Design review of a minibinder against an Arthrobacter DUF6318 protein

The target is a DUF6318 domain-containing protein from Arthrobacter, and the sequence used here may be just one domain of it. The binder is an 83-residue minibinder. All structures and binding outcomes below come from computational prediction, and none has been measured.

Target sequence: MQSKEGLEAFARYWYDLINYGFETGDVEPIKAISGPECVVCDTFYRTVDYGFDEAGWILGGSIKVEDAFSEYILTSDGRYQVLVQQTQIPTSYYGPTGITASADGTTEPAVQMMEARYTSAGWYAEDVVTIWS

Starting binder sequence: MLEVEIERSPRSSSARVFDEDGRLVLFVRLFRTVDGRPNLLVYLFDFSGGARFRLVESVYVDGDDLTPIVEDLVRRYEELRRR

A model of the two together, with the target as the first chain:
């Protein structure tokens, strides 16, 4: 939906696709709606690739969106912004012989900002940046 | 003492203001809207009741210099939290 509410829902869906990637190792759905210059995205793709390499898998890492808000103001370069607060549970990376790595979850909500534009195919996340974590 | 970090890019400027514990208390954006006018957004963060933020200012401004704007916001924030 091309609206403030639709954009905020898209931002939440984007994090659902992050969680899908952690759960399954499949990052193609999120890549299809995310820009090639998104560094947060590239970091995520590498994390999933690491976790699922050599018959590995990821336990945890689920992100919960605590709040998503867009002022819904169109910038001169054709983008809208969504400010997101989210938390992430701890992550464990498993290989064939057991745990190979782990990362702590968040103790306080992280803040990220999505820059999105509306295309003929729907909303598209041009970039996501970390504001505070 | 509050810590301020300012980032500038061709498309926008932003500022993050942190308290003594390193928590984000203000996020400020200055960018041009589709009609070319500078717009200021100010987000206030409060972690005391969970994940909370709100937009407290959305106004058109004159100019592209975020520094004096943030200095004023920090002074106002300091005054309010000392009550």
């Amino acid at each position: 939906m091309q609206s403030k509410e639709g954009l905020e829902a898209f931002a939440r869906y984007w994090y659902d696709l992050i969680n899908y990637g952690f759960e399954t190792g499949d990052v193609e759905p999120i890549k299809a709606i995310s820009g090639p210059e998104c560094v947060v995205c590239d970091t995520f793709y590498r994390t999933v690739d690491y976790g699922f390499d050599e018959a590995g898998w990821i336990l945890g890492g689920s992100i919960k969106v605590e709040d998503a808000f867009s002022e819904y103001i169109l910038t001169s370069d054709g983008r809208y912004q969504v400010l997101v607060q989210q938390t992430q549970i701890p992550t464990s990376y498993y290989g064939p012989t057991g745990i190979t790595a782990s990362a702590d979850g968040t103790t306080e909500p992280a803040v990220q900002m999505m820059e999105a534009r509306y295309t003929s195919a729907g909303w598209y996340a041009e970039d996501v940046v970390t504001i505070w974590s | 003492m509050l810590e301020v970090e300012i980032e500038r890019s061709p498309r926008s400027s932003s500022a993050r203001v942190f308290d003594e514990d390193g928590r984000l208390v203000l996020f400020v954006r200055l960018f041009r809207t589709v009609d070319g006018r500078p717009n200021l957004l100010v987000y206030l963060f409060d972690f005391s009741g969970g994940a909370r933020f709100r937009l407290v200012e959305s106004v058109y401004v004159d100019g592209d210099d975020l520094t004096p704007i943030v200095e004023d916001l920090v002074r106002r924030y300091e005054e309010l939290r000392r009550r």

The site is a set of strands and their adjoining loops. On the strands, the target's Phe69, Leu83, Val111, Met113, Ile131 and Trp132 offer hydrophobic surface among its polar Gln81, Gln85 and Glu115. A target loop including Glu71 to Asp77 offers both side chains and backbone. The binder meets this site with strands and loops of its own. Each round makes one substitution in the parent, the best design so far. Residues belong to the binder unless identified as the target's.

Round 1 changes phenylalanine 18 to tyrosine, where the ring lies against the target's Trp132. The variant comes out far ahead in the prediction and becomes the parent. Tyr18 keeps that contact, while Arg16 gains a hydrogen bond to the backbone of target Thr130 and Phe53 reaches target Val111. The hydroxyl has no evident partner, so the benefit may come from a small shift in how the binder sits.

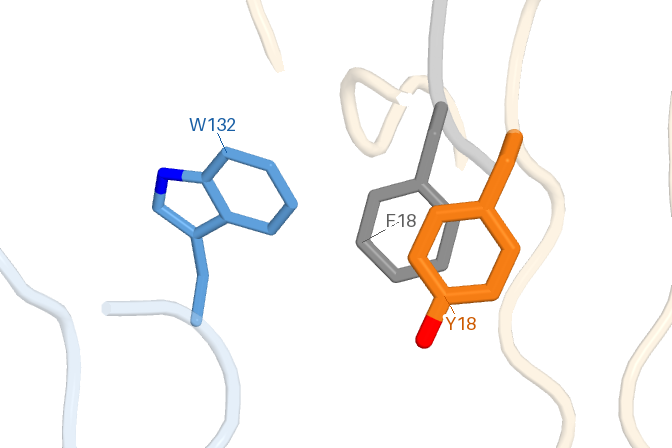
Phenylalanine 18 (gray) to tyrosine (orange), with the target's Trp132 in blue. Throughout, dashed lines are the polar contacts of just the one model drawn; the discussion ignores those that don't recur across predictions.

Round 2 changes valine 34 to glutamate. This loop valine rests on the target's Leu74, and their backbones share a hydrogen bond. The prediction puts the variant far behind, with no reliable placement on the target. A carboxylate is probably a poor neighbor for leucine and may unsettle the backbone pairing too.

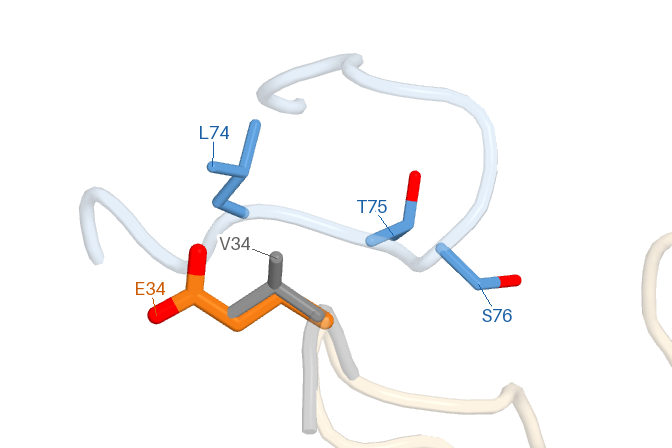
Valine 34 to glutamate, with target Leu74, Thr75 and Ser76.

Round 3 changes arginine 32 to tryptophan in strand 3, where the backbone bonds to that of target Ser76. This design falls far behind, and its binding arrangement is uncertain. A backbone contact does not directly explain a side-chain preference, though the bulky indole may hinder close approach to the loop.

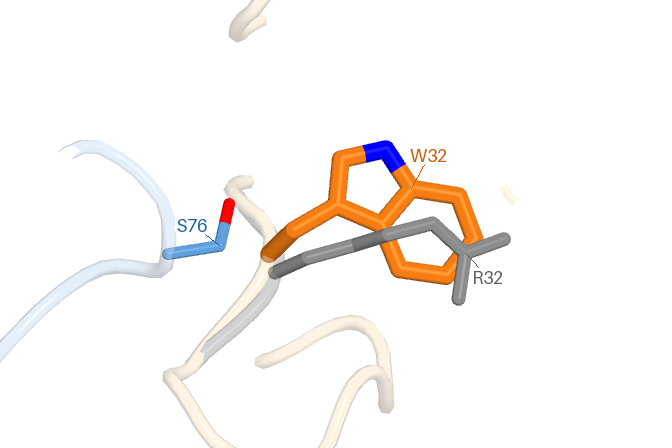
Arginine 32 to tryptophan, with target Ser76.

Round 4 changes tyrosine 18 to lysine, replacing the ring beside target Trp132. It comes out far behind in the prediction. Lysine still touches the tryptophan, but Phe27 leaves target Met113 and Arg29 loses its hydrogen bond to target Gln81. Since all three residues seen at position 18 reach the tryptophan, their differences probably lie in how they position the rest of the binder.

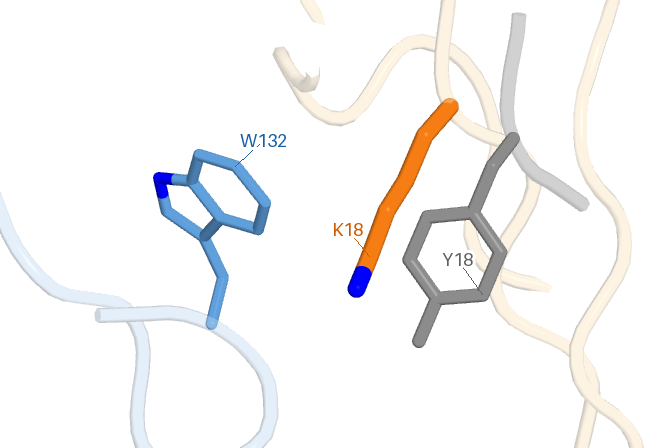
Tyrosine 18 to lysine, with target Trp132.

Round 5 changes serine 58 to threonine in strand 5. The serine bonds to target Glu71 in the starting design, but in this parent it only grazes target Ile73. The variant lands far behind, without a dependable model of the complex. Threonine retains a hydroxyl, so its added methyl group may be the difficulty.

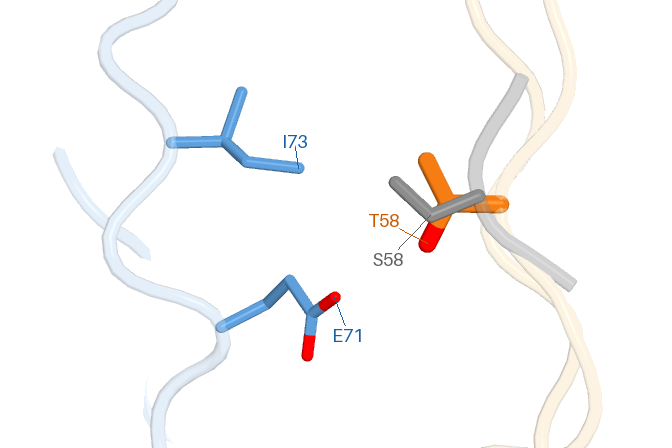
Serine 58 to threonine, with target Glu71 and Ile73.

Round 6 changes serine 58 to valine, at the same glancing contact with target Ile73. Again the prediction leaves the variant far behind and cannot place it reliably. Valine and threonine both branch at the beta carbon, which suggests a need for a small, unbranched residue, although the serine's sparse contacts do not establish this.

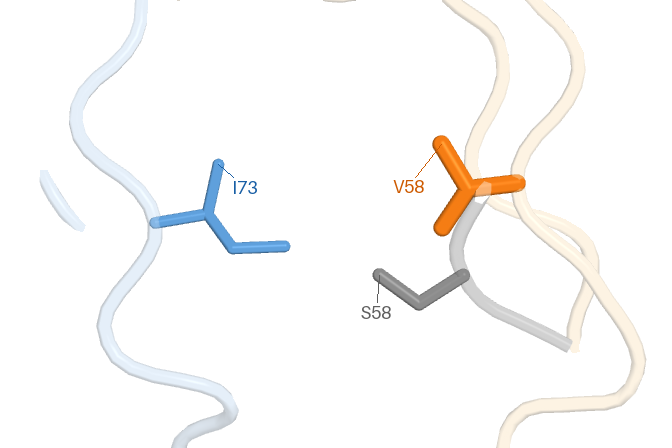
Serine 58 to valine, with target Ile73.

Round 7 changes phenylalanine 31 to tyrosine in strand 3, where the ring sits against target Ile73 and Thr75. The result is far behind the parent, with no trustworthy bound structure. The hydroxyl may crowd the loop or be buried without a partner. The same chemical change that helps at position 18 thus depends heavily on its surroundings.

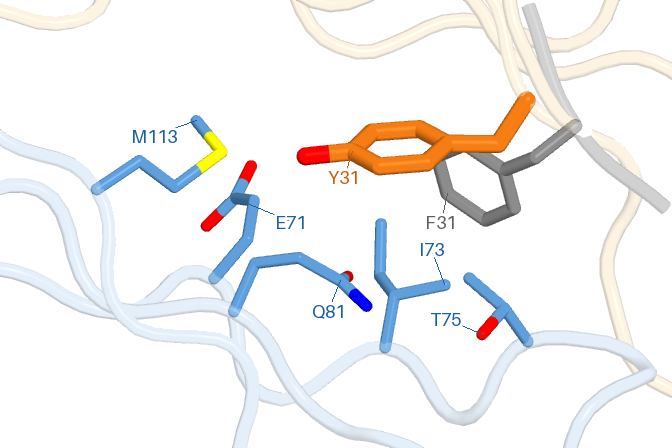
Phenylalanine 31 to tyrosine, with target Glu71, Ile73, Thr75, Gln81 and Met113.

Round 8 changes phenylalanine 47 to glutamine, in a loop that leans on target Trp132. The variant comes out far behind in the prediction. Gln47 makes no consistent target contact, and Arg52 loses its hold on target Gln85 and Pro109. A flexible amide probably cannot replace the broad nonpolar surface that the ring offers the indole.

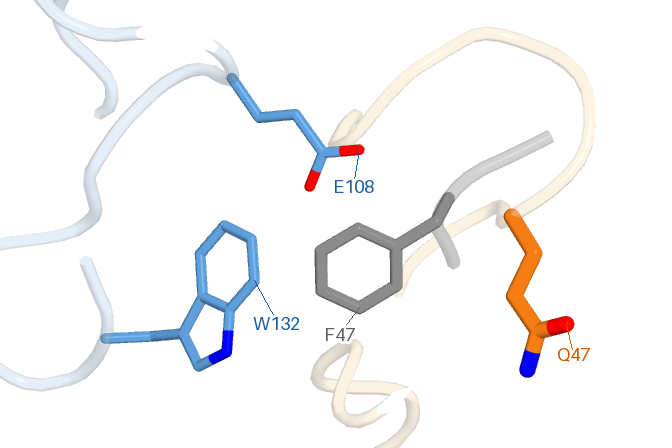
Phenylalanine 47 to glutamine, with target Glu108 and Trp132.

Round 9 changes arginine 29 to methionine in strand 3. The arginine lies along target Gln81 and Met113, hydrogen bonds to that glutamine and forms a salt bridge with target Glu115. The two designs come out about level, and the parent stays. Methionine keeps the packing without the polar interactions, suggesting that those add little once the cost of removing water from the charges is paid.

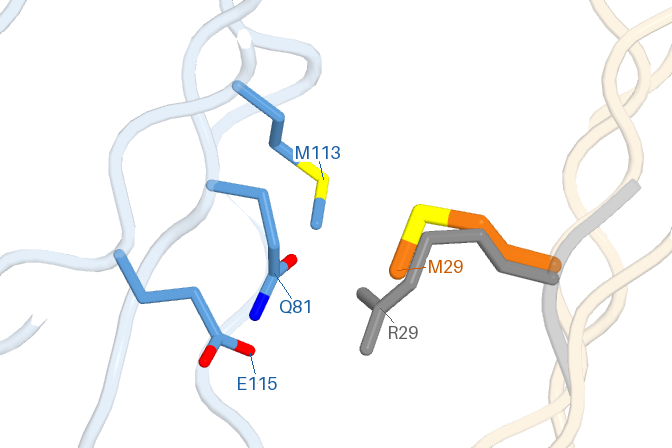
Arginine 29 to methionine, with target Gln81, Met113 and Glu115.

Round 10 changes phenylalanine 45 to methionine in strand 4, opposite target Val111. In the prediction it trails far behind. Met45 finds no stable contact, Tyr18 parts from target Trp132, and Arg29 parts from target Gln81. Hydrophobicity alone seems insufficient here, and the rigid ring may help seat the wider interface.

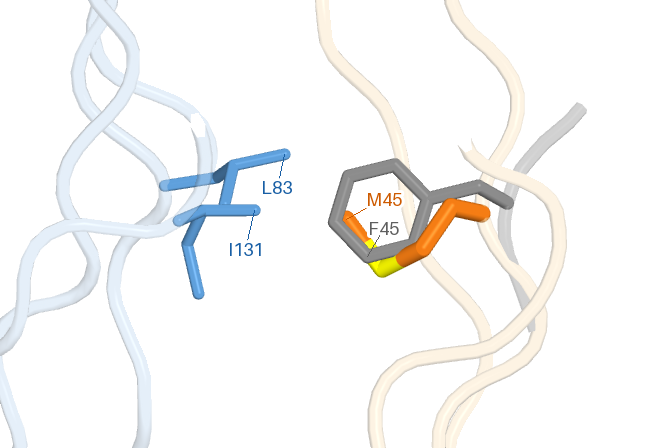
Phenylalanine 45 to methionine, with the old binder overlaid on the new pose beside target Leu83 and Ile131.

Round 11 changes phenylalanine 53 to leucine. This strand 5 ring spans the target's Phe69, Leu83 and Val111. The variant ends up far behind, and its position on the target is unresolved. Leucine probably lacks the reach and flat face needed to cover this patch.

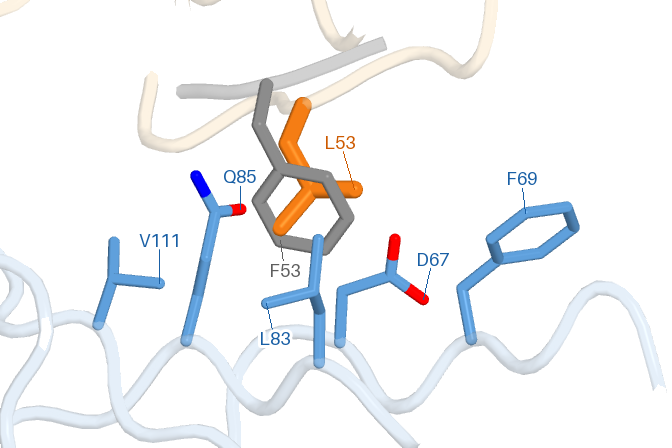
Phenylalanine 53 to leucine, with target Asp67, Phe69, Leu83, Gln85 and Val111.

Round 12 changes phenylalanine 53 to isoleucine over the same hydrophobic patch. It too comes out far behind. Ile53 touches target Asp67, Phe69, Leu83, Val84 and Gln85, and its backbone bonds to the aspartate. However, it misses target Val111, and Arg29 loses its salt bridge. Both aliphatic replacements point to a preference for the ring's shape, which a longer list of neighbors does not make up for.

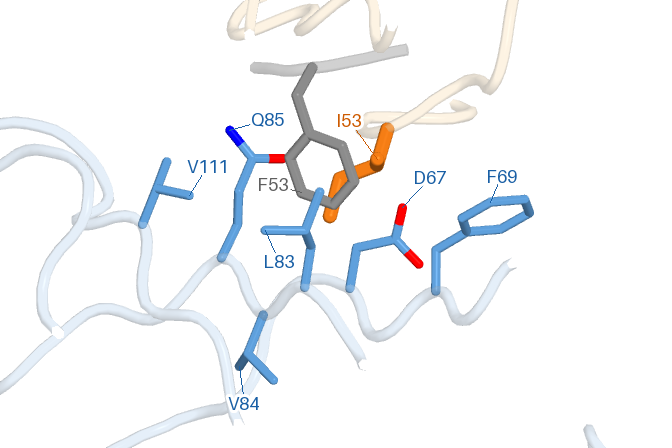
Phenylalanine 53 to isoleucine, with target Asp67, Phe69, Leu83, Val84, Gln85 and Val111.

Round 13 changes arginine 16 to valine in strand 2, where the arginine hydrogen bonds to the backbone of target Thr130 and Ile131. The variant comes out behind in the prediction. Valine only brushes the isoleucine, and new contacts elsewhere, such as Leu24 with target Val111, do not compensate. The likely cost is the loss of a long donor that can reach backbone carbonyls.

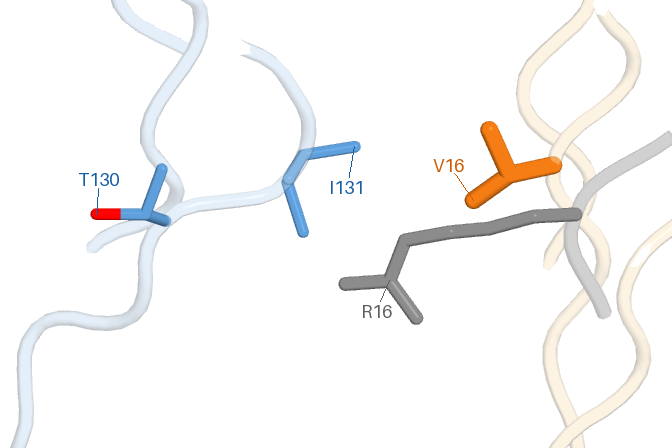
Arginine 16 to valine, with target Thr130 and Ile131.

Round 14 changes arginine 29 to tyrosine, at the contact with target Gln81, Met113 and Glu115. The prediction puts this variant ahead, and it becomes the parent, carrying Tyr18 with it. Tyr29 lies against the glutamine and methionine and hydrogen bonds to the glutamate, while Ser58 settles against target Glu71. Given that methionine matches arginine here, charge appears dispensable. The ring may improve on both by packing more rigidly while still supplying a donor.

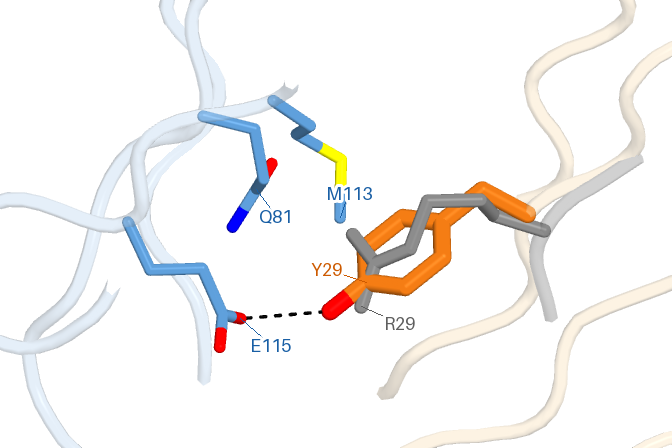
Arginine 29 to tyrosine, with target Gln81, Met113 and Glu115.

Round 15 changes phenylalanine 27 to proline in strand 3, where the ring covers target Met113 and Ile131. The variant falls far behind the new parent, and no convincing complex emerges. Proline removes both the ring and a backbone NH, so it probably disturbs the strand as well as the contact.

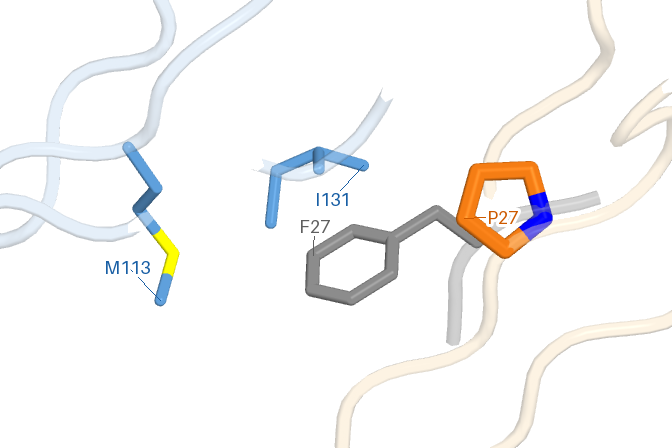
Phenylalanine 27 to proline, with the variant overlaid on the parent's pose beside target Met113 and Ile131.

Round 16 changes leucine 55 to lysine in strand 5, against target Phe69 and Glu71. It comes out far behind in the prediction. Lysine leaves the phenylalanine and only skims the glutamate, forming no salt bridge, and the backbone bonds from Gly50 and Arg52 to target Gln85 disappear. Nonpolar packing seems to matter more here than a nearby opposite charge.

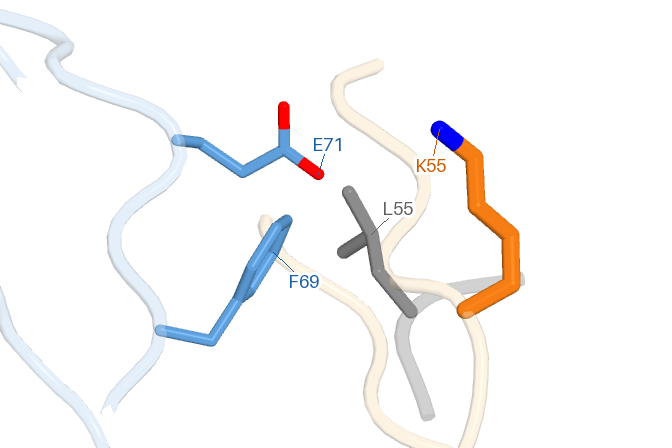
Leucine 55 to lysine, with target Phe69 and Glu71.

Round 17 changes arginine 52 to threonine. This loop arginine touches target Gln85, Pro109 and Val111, and its backbone bonds to the glutamine. The prediction is essentially unchanged, so the parent is kept. Thr52 preserves that bond and adds a side-chain bond to the same glutamine, while the proline and valine contacts and the bond from Gly50 are lost. The gains and losses may roughly cancel.

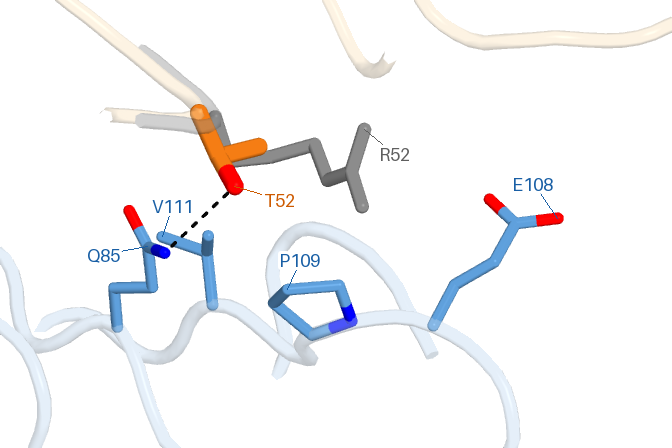
Arginine 52 to threonine, with target Gln85, Glu108, Pro109 and Val111.

Round 18 changes leucine 55 to alanine, again facing target Phe69 and Glu71. The variant comes out far behind. Alanine still touches the phenylalanine but not the glutamate, and, as with lysine, Gly50 and Arg52 lose their bonds to target Gln85 and Phe45 leaves target Ile131. The shared pattern suggests that leucine's nonpolar bulk helps hold this side of the binder in position.

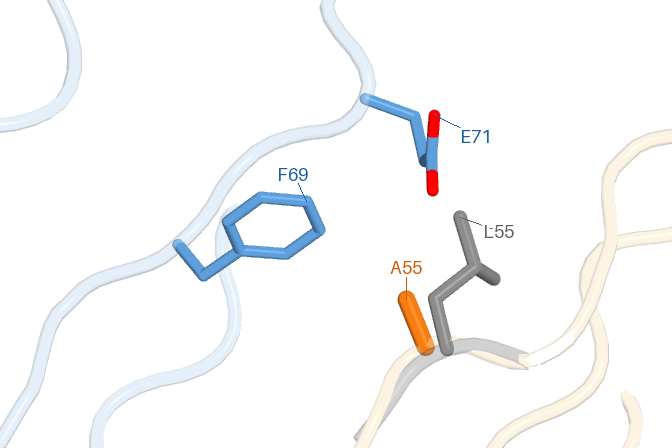
Leucine 55 to alanine, with target Phe69 and Glu71.

The best design is the one from round 14, combining phenylalanine 18 to tyrosine with arginine 29 to tyrosine. It comes out far ahead of the start in the prediction, with a confidently modelled interface.

Final binder sequence: MLEVEIERSPRSSSARVYDEDGRLVLFVYLFRTVDGRPNLLVYLFDFSGGARFRLVESVYVDGDDLTPIVEDLVRRYEELRRR

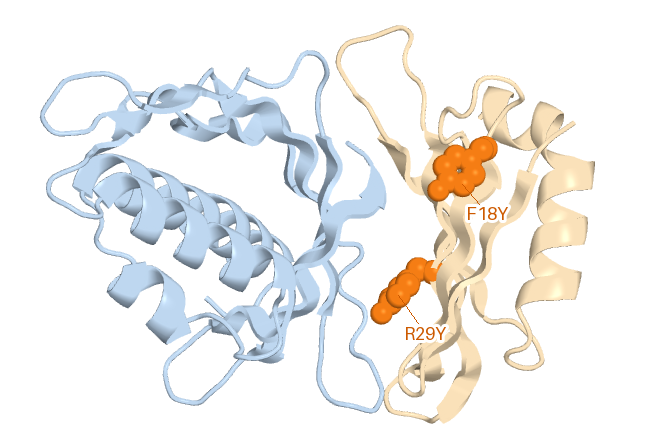
The final complex, with the target in pale blue, the binder in pale orange and the binder's Tyr18 and Tyr29 as orange spheres.

Against this target, the predictions favor an aromatic face over the hydrophobic strands: Phe27 on target Met113 and Ile131, Phe45 on target Val111 and Ile131, Phe47 on target Trp132, and Phe53 across target Phe69, Leu83 and Val111, with a full-sized nonpolar Leu55 alongside. Leu41 and Tyr43 also make contact but are untested. Along the target loop, they favor Phe31 and Val34, with the backbones of Arg32 and Val34 paired to target Ser76 and Leu74.

They also favor a long hydrogen bond donor at position 16, a small serine at 58, and a tyrosine at 29 that both packs and reaches target Glu115. Tyrosine is preferred at 18, although it has no steady target contact in the final model and its benefit remains unexplained. Position 52 accepts arginine or threonine, both keeping the backbone bond to target Gln85. The predictions argue against trading the interface phenylalanines for nonaromatic residues, placing glutamate at 34 or lysine at 18 or 55, and adding a hydroxyl at 31, an indole at 32 or a beta branch at 58.